The target is a DUF1499 domain-containing protein from Bacillaceae.

Target sequence: MSKSYHGVKDGQLAECPNSPNCVSTQTEKSDKQMQPLPFTGDLAETRRRLKQILNDMDRTSIEMETDTYIHAIVTTKLLRFKDDIEFYLDEQEGLVHFRSASRVGYSDLGVNRKRMENISELYQRRNEEEKA

Starting nanobody, numbered sequentially along the chain: QVQLQESGGGLVQAGGSLRLSCAASGSISSNNIMGWYRQAPGKQREFVAISFLRFENQAGSVKGRFTISRDNAKNTVYLQMNSLEPEDTAVYYCNVYMKSKRYWGQGTQVTVSA

Predicted starting complex, target first:
Amino acid sequence: MSKSYHGVKDGQLAECPNSPNCVSTQTEKSDKQMQPLPFTGDLAETRRRLKQILNDMDRTSIEMETDTYIHAIVTTKLLRFKDDIEFYLDEQEGLVHFRSASRVGYSDLGVNRKRMENISELYQRRNEEEKA
Amino acid sequence: QVQLQESGGGLVQAGGSLRLSCAASGSISSNNIMGWYRQAPGKQREFVAISFLRFENQAGSVKGRFTISRDNAKNTVYLQMNSLEPEDTAVYYCNVYMKSKRYWGQGTQVTVSA
Repeated sequence: MSKSYHGVKDGQLAECPNSPNCVSTQTEKSDKQMQPLPFTGDLAETRRRLKQILNDMDRTSIEMETDTYIHAIVTTKLLRFKDDIEFYLDEQEGLVHFRSASRVGYSDLGVNRKRMENISELYQRRNEEEKA
Repeated sequence: QVQLQESGGGLVQAGGSLRLSCAASGSISSNNIMGWYRQAPGKQREFVAISFLRFENQAGSVKGRFTISRDNAKNTVYLQMNSLEPEDTAVYYCNVYMKSKRYWGQGTQVTVSA
């Protein structure tokens, strides 16, 4: 039995619950899996890039930040649900793992996946602009 | 299921070069994260280079010396290793993410003598 948590334990973000309101790069549940993001330079540069994206997002606040971990909370506009976004920057793998999950309710109507798809697209686009 | 096969490892003197190849059994596109990792004796496996879309990144210890490239028509990714140092001695593994799952090759030994 695994317990839900925020943060990183033994290189892992928490497993997703069975409810359809969570996506993760580290879940064993195939319908909730997403691809991680590669680093864009070193750890500090990658963290800075992610923070810029989060700071530009509506109703989003960074709750905790370390060298390798970012936890942000998004409040949805209409129903005022709180979703947790977590990033784990694994320097040894050169990859950013993430998890996005709603705190309450059963279904998120695809919001967590769409949010992370949008973040991933912005992250990739800004990387291509920097390289150009 | 994706199978990956590395080749091109061997023994080389310090300052020399090697080119590793990794052939994939399935279709690989720029939308797949592909990378090279290495594991030296007694150490954890570590990132060497990653390719994703038009983006490439290398670990700080190999920046400027190693270059990742890919030939999608041949479903193959390469690692050009220049200015090799004894500290680069390791088993090198190819890796790809396909549909959010990670696949690893069997590894190829690279040994750099002083």

Every structure and every effect on binding described here is a computer prediction, not a measurement.

The first mutant changes the binder's phenylalanine 52 to aspartate and serine 100 to glutamine, leaving its predicted hold on the target far looser than that of the baseline, the starting design. In the CDR2 loop, Phe52 rests against the target's Pro38 and Gln124, whereas Asp52 only hydrogen bonds to Gln124. In CDR3, Gln100 trades a bond to the backbone of target Gln35 for bonds to those of Gln26 and Thr27. Replacing a ring with a charge beside nonpolar Pro38 may be costly, though either swap could be responsible.

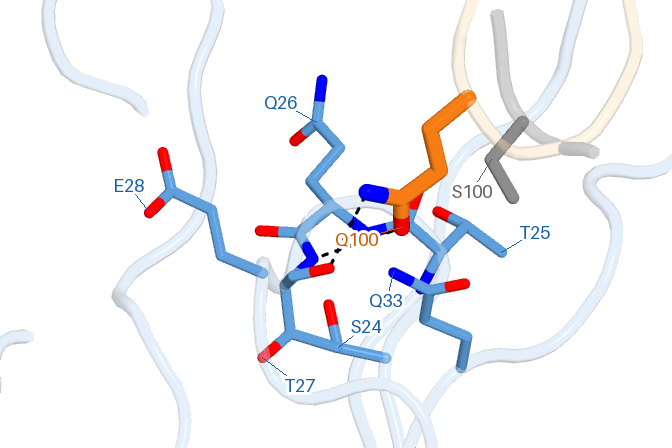
Serine 100 to glutamine near target Thr25, Gln26, Thr27 and Gln33, with the old binder overlaid on the new pose, the old side chain gray, the new one orange and target residues blue. These views use one predicted model apiece and draw its polar contacts as dashes; the text follows the consensus of the predictions, so the two can differ.

With asparagine 57 to methionine and tyrosine 97 to glutamine, the binder is predicted to hold the target less firmly. Asn57 in CDR2 hydrogen bonds to the target backbone at Phe39 and Gly41, while methionine merely lies along that stretch. In CDR3, Gln97 still meets target Gln35 and Pro36 but loses tyrosine's contact with Leu95. Both losses are plausible causes.

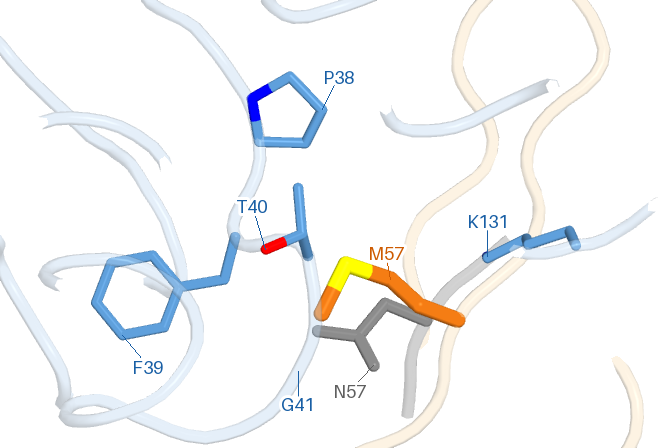
Asparagine 57 to methionine beside target Phe39, Thr40 and Gly41.

If phenylalanine 52 to glycine and phenylalanine 55 to tyrosine go ahead, the baseline is expected to remain by far the better binder. Both original CDR2 rings touch the target's Pro38, and Phe55 also reaches Thr40, Asn127 and Lys131. The mutant cannot be placed reliably on the target, so its contacts are unknown. Removing the whole side chain at 52 is a reasonable suspect, but it is not tested alone.

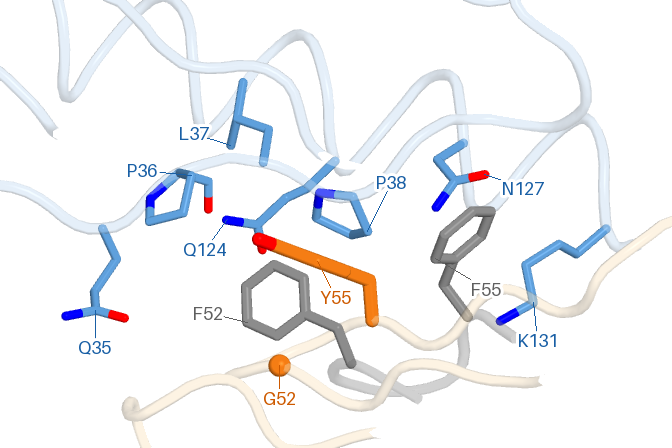
Phenylalanine 52 to glycine and phenylalanine 55 to tyrosine, with target Pro38, Gln124, Asn127 and Lys131.

Swapping asparagine 32 to aspartate in CDR1 leaves the modelled hold looser than the baseline's. Asn32 has no lasting contact with the target, and Asp32 only grazes the target's Gln35. The swap adds a negative charge at the edge of the interface, but the contacts do not explain the decline.

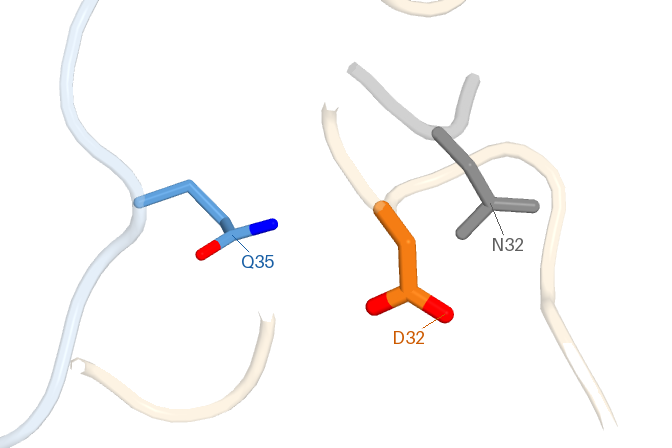
Asparagine 32 to aspartate near target Gln35.

With leucine 53 to phenylalanine and tyrosine 97 to phenylalanine, the binder is computed to hold on about as firmly as before. Position 53 in CDR2 still leans on target Gln124, and Phe97 covers target Gln35, Pro36 and Leu95 as tyrosine does. The hydroxyl therefore seems dispensable in this pose. The starting design remains the baseline.

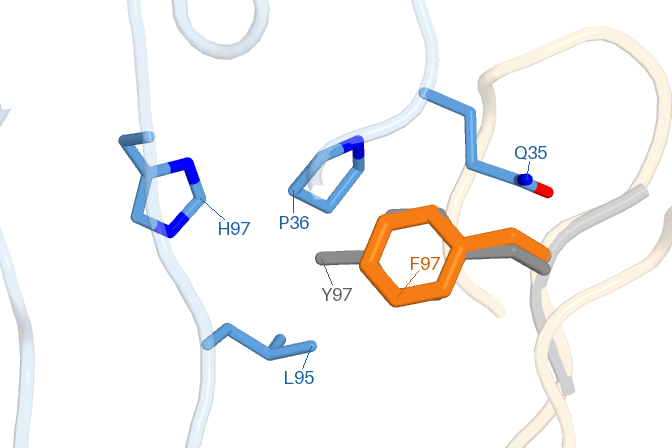
Tyrosine 97 to phenylalanine among target Gln35, Pro36, Leu95 and His97.

If lysine 99 to serine and arginine 102 to histidine are made in CDR3, the baseline is predicted to be outperformed. Position 99 only brushes target Gln33 with either residue. Arg102 forms a salt bridge with target Glu93, whereas His102 hydrogen bonds to it and sits against it. Contacts also shift in CDR2, where the binder's Ile50 reaches target Pro38 and its Arg54 reaches target Gln124. The compact ring may allow a better overall fit, but neither swap can take the credit alone. Both enter the new baseline.

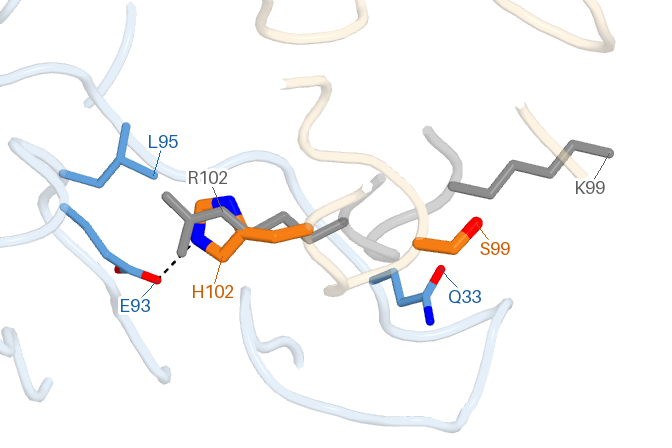
Lysine 99 to serine and arginine 102 to histidine near target Gln33, Glu93 and Leu95, with the old binder overlaid on the new pose.

Changing phenylalanine 55 to isoleucine leaves the predicted hold tighter than that of this new baseline. Ile55 gives up the target's Leu37 but keeps Pro38, Thr40, Tyr123 and Gln124. Next door, the binder's Leu53 gains contact with target Gln124, and its Arg54 forms a salt bridge with target Glu121. A smaller but still hydrophobic side chain probably lets CDR2 settle against the target's helix. Ile55 is carried forward with Ser99 and His102.

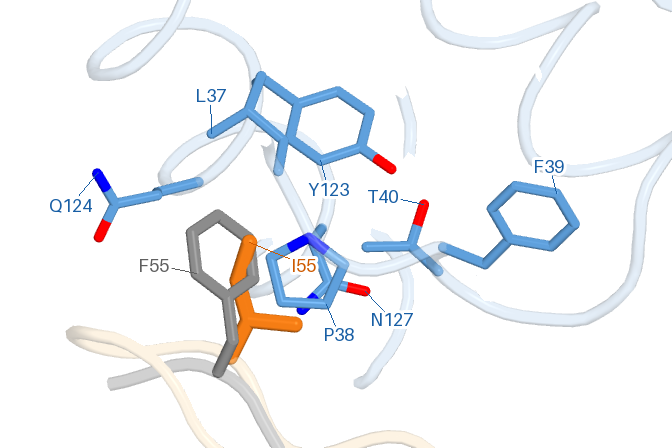
Phenylalanine 55 to isoleucine among target Pro38, Thr40, Tyr123 and Gln124.

With asparagine 32 to aspartate, now on the updated baseline, the binder is expected to hold the target about as firmly. Both side chains just skim target Gln35, and the swap is not kept. It was unfavorable in the starting design, so a swap's predicted effect can depend on the rest of the binder.

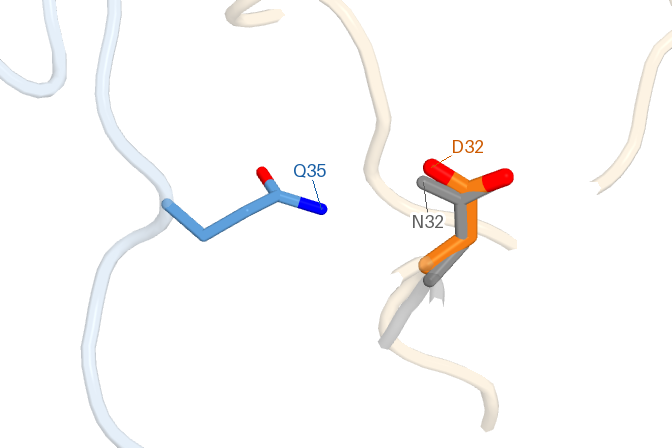
Asparagine 32 to aspartate alongside target Gln35.

If isoleucine 28 to valine and phenylalanine 52 to tyrosine go ahead, the baseline is roughly matched in predicted binding. Position 28 in CDR1 makes no stable contact either way. Tyr52 lies against target Gln35 and Pro36's neighboring loop residue Pro38, as Phe52 now does, suggesting that the ring does the work and the hydroxyl adds little. Neither swap is adopted.

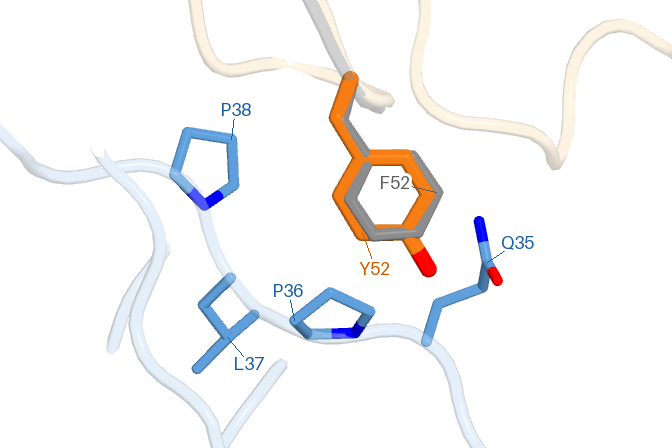
Phenylalanine 52 to tyrosine beside target Gln35, Pro36, Leu37 and Pro38.

Swapping phenylalanine 52 to leucine loosens the computed hold relative to the baseline. Leu52 keeps target Pro38 but loses Gln35, and the binder's Arg54 loses its backbone hydrogen bond and packing with target Gln124. Hydrophobicity alone appears insufficient here. A preference for a flat aromatic ring would also fit the aspartate, glycine and tyrosine mutants.

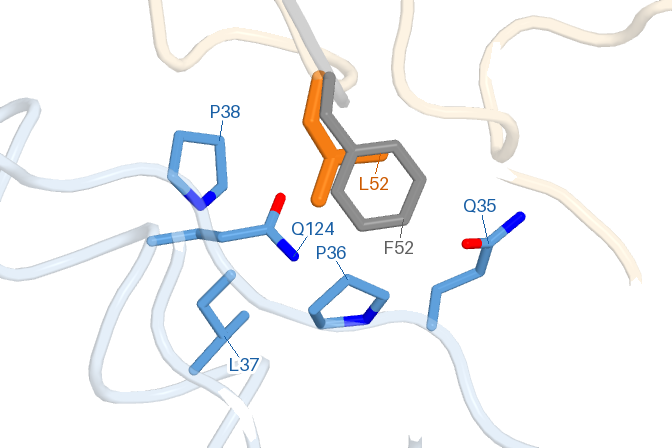
Phenylalanine 52 to leucine near target Gln35, Pro38 and Gln124.

With isoleucine 33 to alanine and tyrosine 97 to valine, the binder is predicted to hold the target far less firmly. Ile33 in CDR1 covers target Gln35, Pro36 and Leu95, none of which alanine steadily reaches. Val97 retains target Pro36 but loses His97 and the hydrogen bonds to Thr25 and Gln35. Shortening both side chains probably leaves the surface around Pro36 poorly covered, although their shares of the loss are unknown.

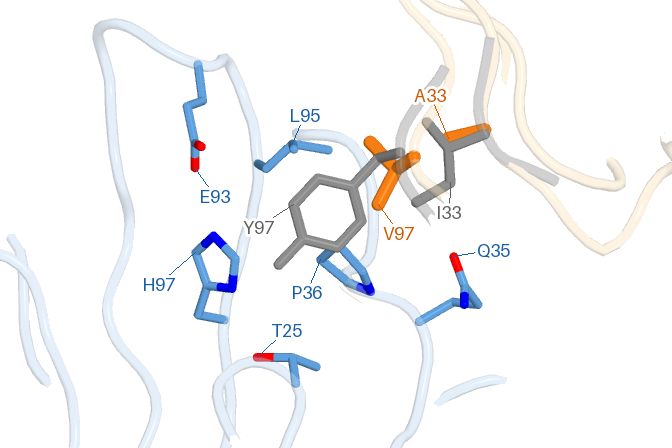
Isoleucine 33 to alanine and tyrosine 97 to valine around target Thr25, Gln35, Pro36, Leu95 and His97.

If serine 99 to arginine is made, the mutant is expected to bind about as well as the baseline. Either residue makes only glancing contact with target Gln33, and Ser99 stays. Since restoring a positive charge changes little, His102 may have mattered more in the earlier pair, though the evidence is indirect.

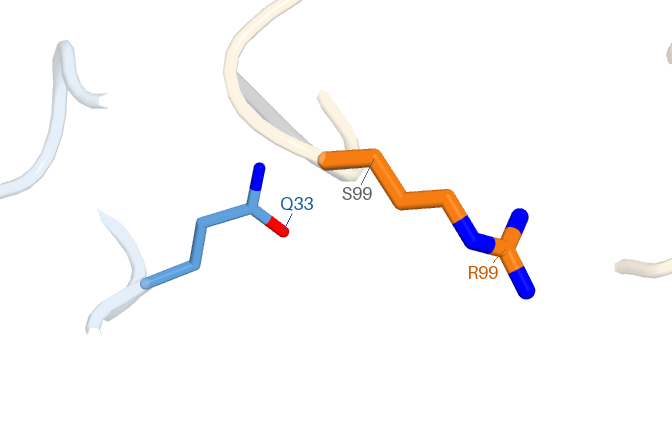
Serine 99 to arginine near target Gln33.

Changing isoleucine 50 to glycine leaves the modelled grip looser than the baseline's. Ile50 in CDR2 spans the target's Pro38, Gly94 and Leu95, while glycine keeps no regular contact. The likely cost is lost nonpolar packing, perhaps together with a more flexible backbone.

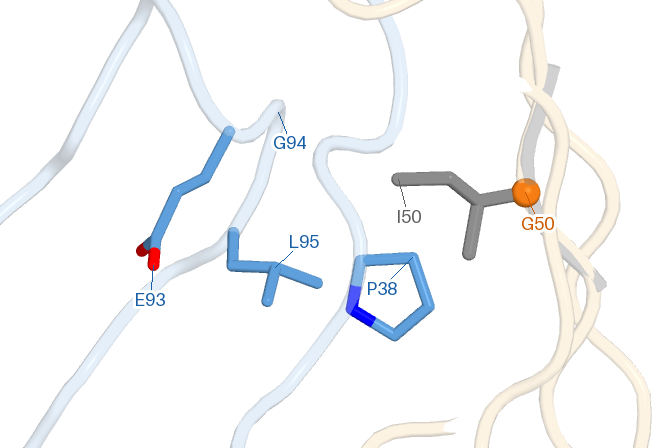
Isoleucine 50 to glycine facing target Pro38, Gly94 and Leu95.

With leucine 53 to tyrosine and arginine 54 to leucine, the binder is computed to hold on less firmly. Tyr53 preserves the contact with target Gln124. Leu54 still touches target Gln124 and Glu128, but arginine's salt bridges to Glu121 and Glu128 disappear, as does its backbone bond to Gln124. Losing the positive charge opposite these acidic residues is the likelier cause, although the swaps are not separated.

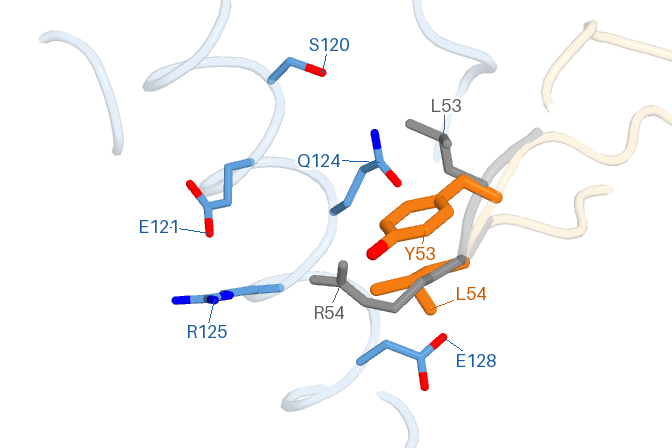
Leucine 53 to tyrosine and arginine 54 to leucine along target Glu121, Gln124 and Glu128.

If isoleucine 55 to leucine and tyrosine 97 to leucine go ahead, the baseline is predicted to stay the better binder. Leu55 exchanges target Thr40 for Asn127, and the binder's Leu53 and Arg54 both lose target Gln124. Leu97 keeps only target Pro36, without the bonds to Thr25 and Gln35. Two separate patches suffer, so either swap could account for the result.

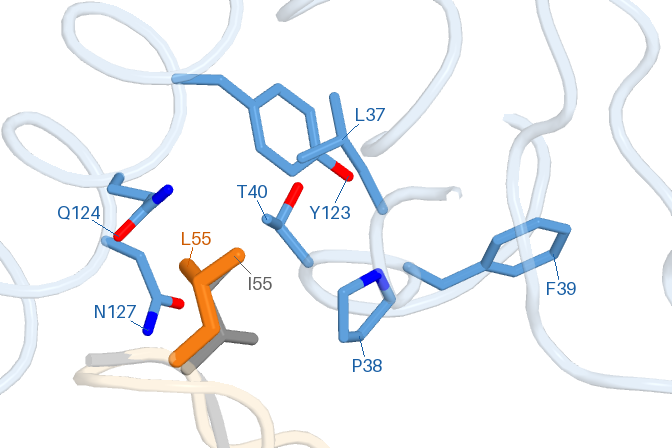
Isoleucine 55 to leucine among target Pro38, Thr40, Tyr123, Gln124 and Asn127.

Swapping isoleucine 55 to valine leaves the predicted hold looser than the baseline's. Valine, one carbon smaller, touches target Pro38, Gln124 and Asn127 but misses Thr40 and Tyr123. The binder's Arg54 again loses target Gln124. The site seems selective for size and shape, with valine too short and phenylalanine bulkier than is ideal.

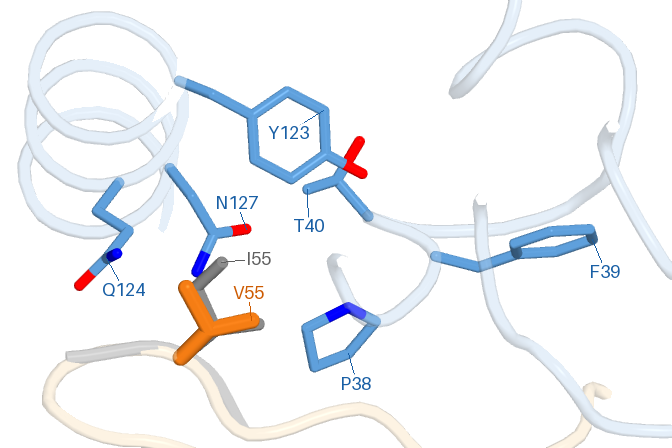
Isoleucine 55 to valine with target Pro38, Thr40, Tyr123, Gln124 and Asn127.

With isoleucine 55 to threonine, the binder is expected to hold the target less firmly. Threonine is branched like valine but carries a polar hydroxyl, and it retains only target Pro38. The binder's Arg54 loses its bond to target Gln124 and its packing against Gln124 and Glu128. This supports the idea that residue 55 both fills its own site and positions its neighbor.

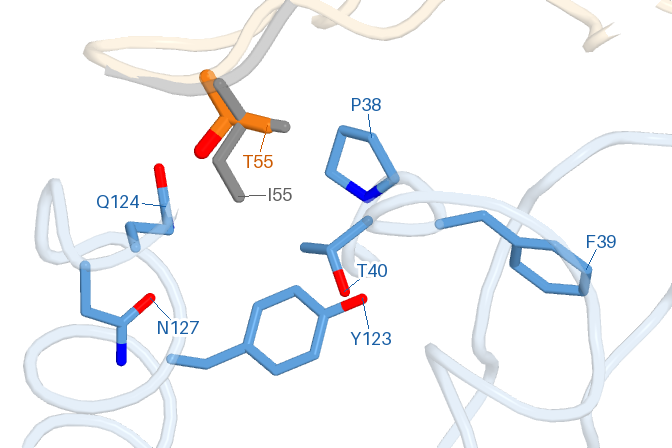
Isoleucine 55 to threonine near target Pro38, Thr40, Tyr123 and Gln124.

If tyrosine 97 to arginine goes ahead, the baseline is about matched in modelled binding. Arg97 keeps the hydrogen bonds to target Thr25 and Gln35 and the contact with Pro36, though not His97. The binder's Ser100 and His102 lose some interactions without evident cost. Arginine's long chain and polar tip apparently stand in for much of tyrosine, but Tyr97 is retained.

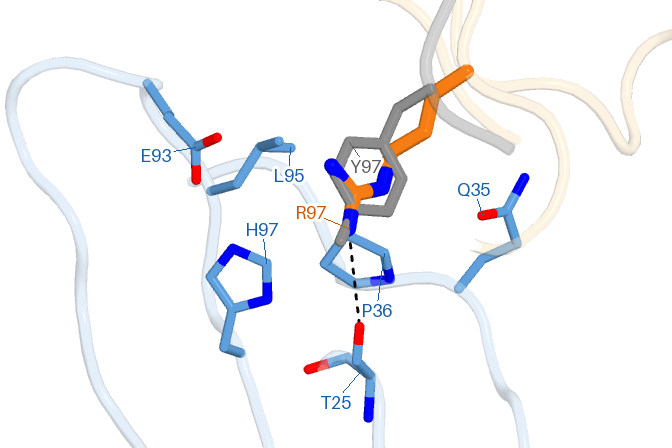
Tyrosine 97 to arginine among target Thr25, Gln35, Pro36 and His97.

The best design overall carries phenylalanine 55 to isoleucine, lysine 99 to serine and arginine 102 to histidine. It is predicted to bind far better than the starting nanobody, and its interface is modelled with confidence.

Final sequence: QVQLQESGGGLVQAGGSLRLSCAASGSISSNNIMGWYRQAPGKQREFVAISFLRIENQAGSVKGRFTISRDNAKNTVYLQMNSLEPEDTAVYYCNVYMSSKHYWGQGTQVTVSA

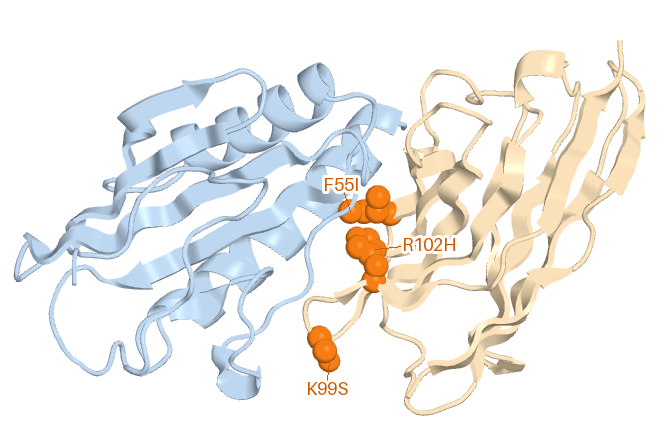
The final complex, with the target pale blue, the binder pale orange and side chains that differ from the start as orange spheres.

Against this target, the predictions favor a binder that covers the surface around the target's Pro36, Pro38 and Leu95 with substantial nonpolar side chains. On the binder, that means isoleucine at 33 and 50, an aromatic ring at 52, and a ring or a long side chain such as arginine at 97. Toward the target's helix, they favor isoleucine at binder position 55, beside an Arg54 that pairs with target Glu121 and Glu128.

Polar contacts surround this core. The binder's Asn57 and Ser100 bond to the target backbone, and its His102 meets target Glu93. Its framework residues Tyr37, Gln44 and Phe47, which no mutant varies, engage the target from Gln92 to Gly94. Binder positions 28 and 99 appear tolerant of the swaps tried.

The predictions argue against stripping the side chain from binder position 50, losing the ring at 52, or making 55 smaller or polar, and aspartate at 32 offers no benefit. Less certainly, because the swaps come in pairs, they also disfavor shortening 33 or 97, removing the charge at 54, and replacing Asn57 or Ser100 with longer side chains.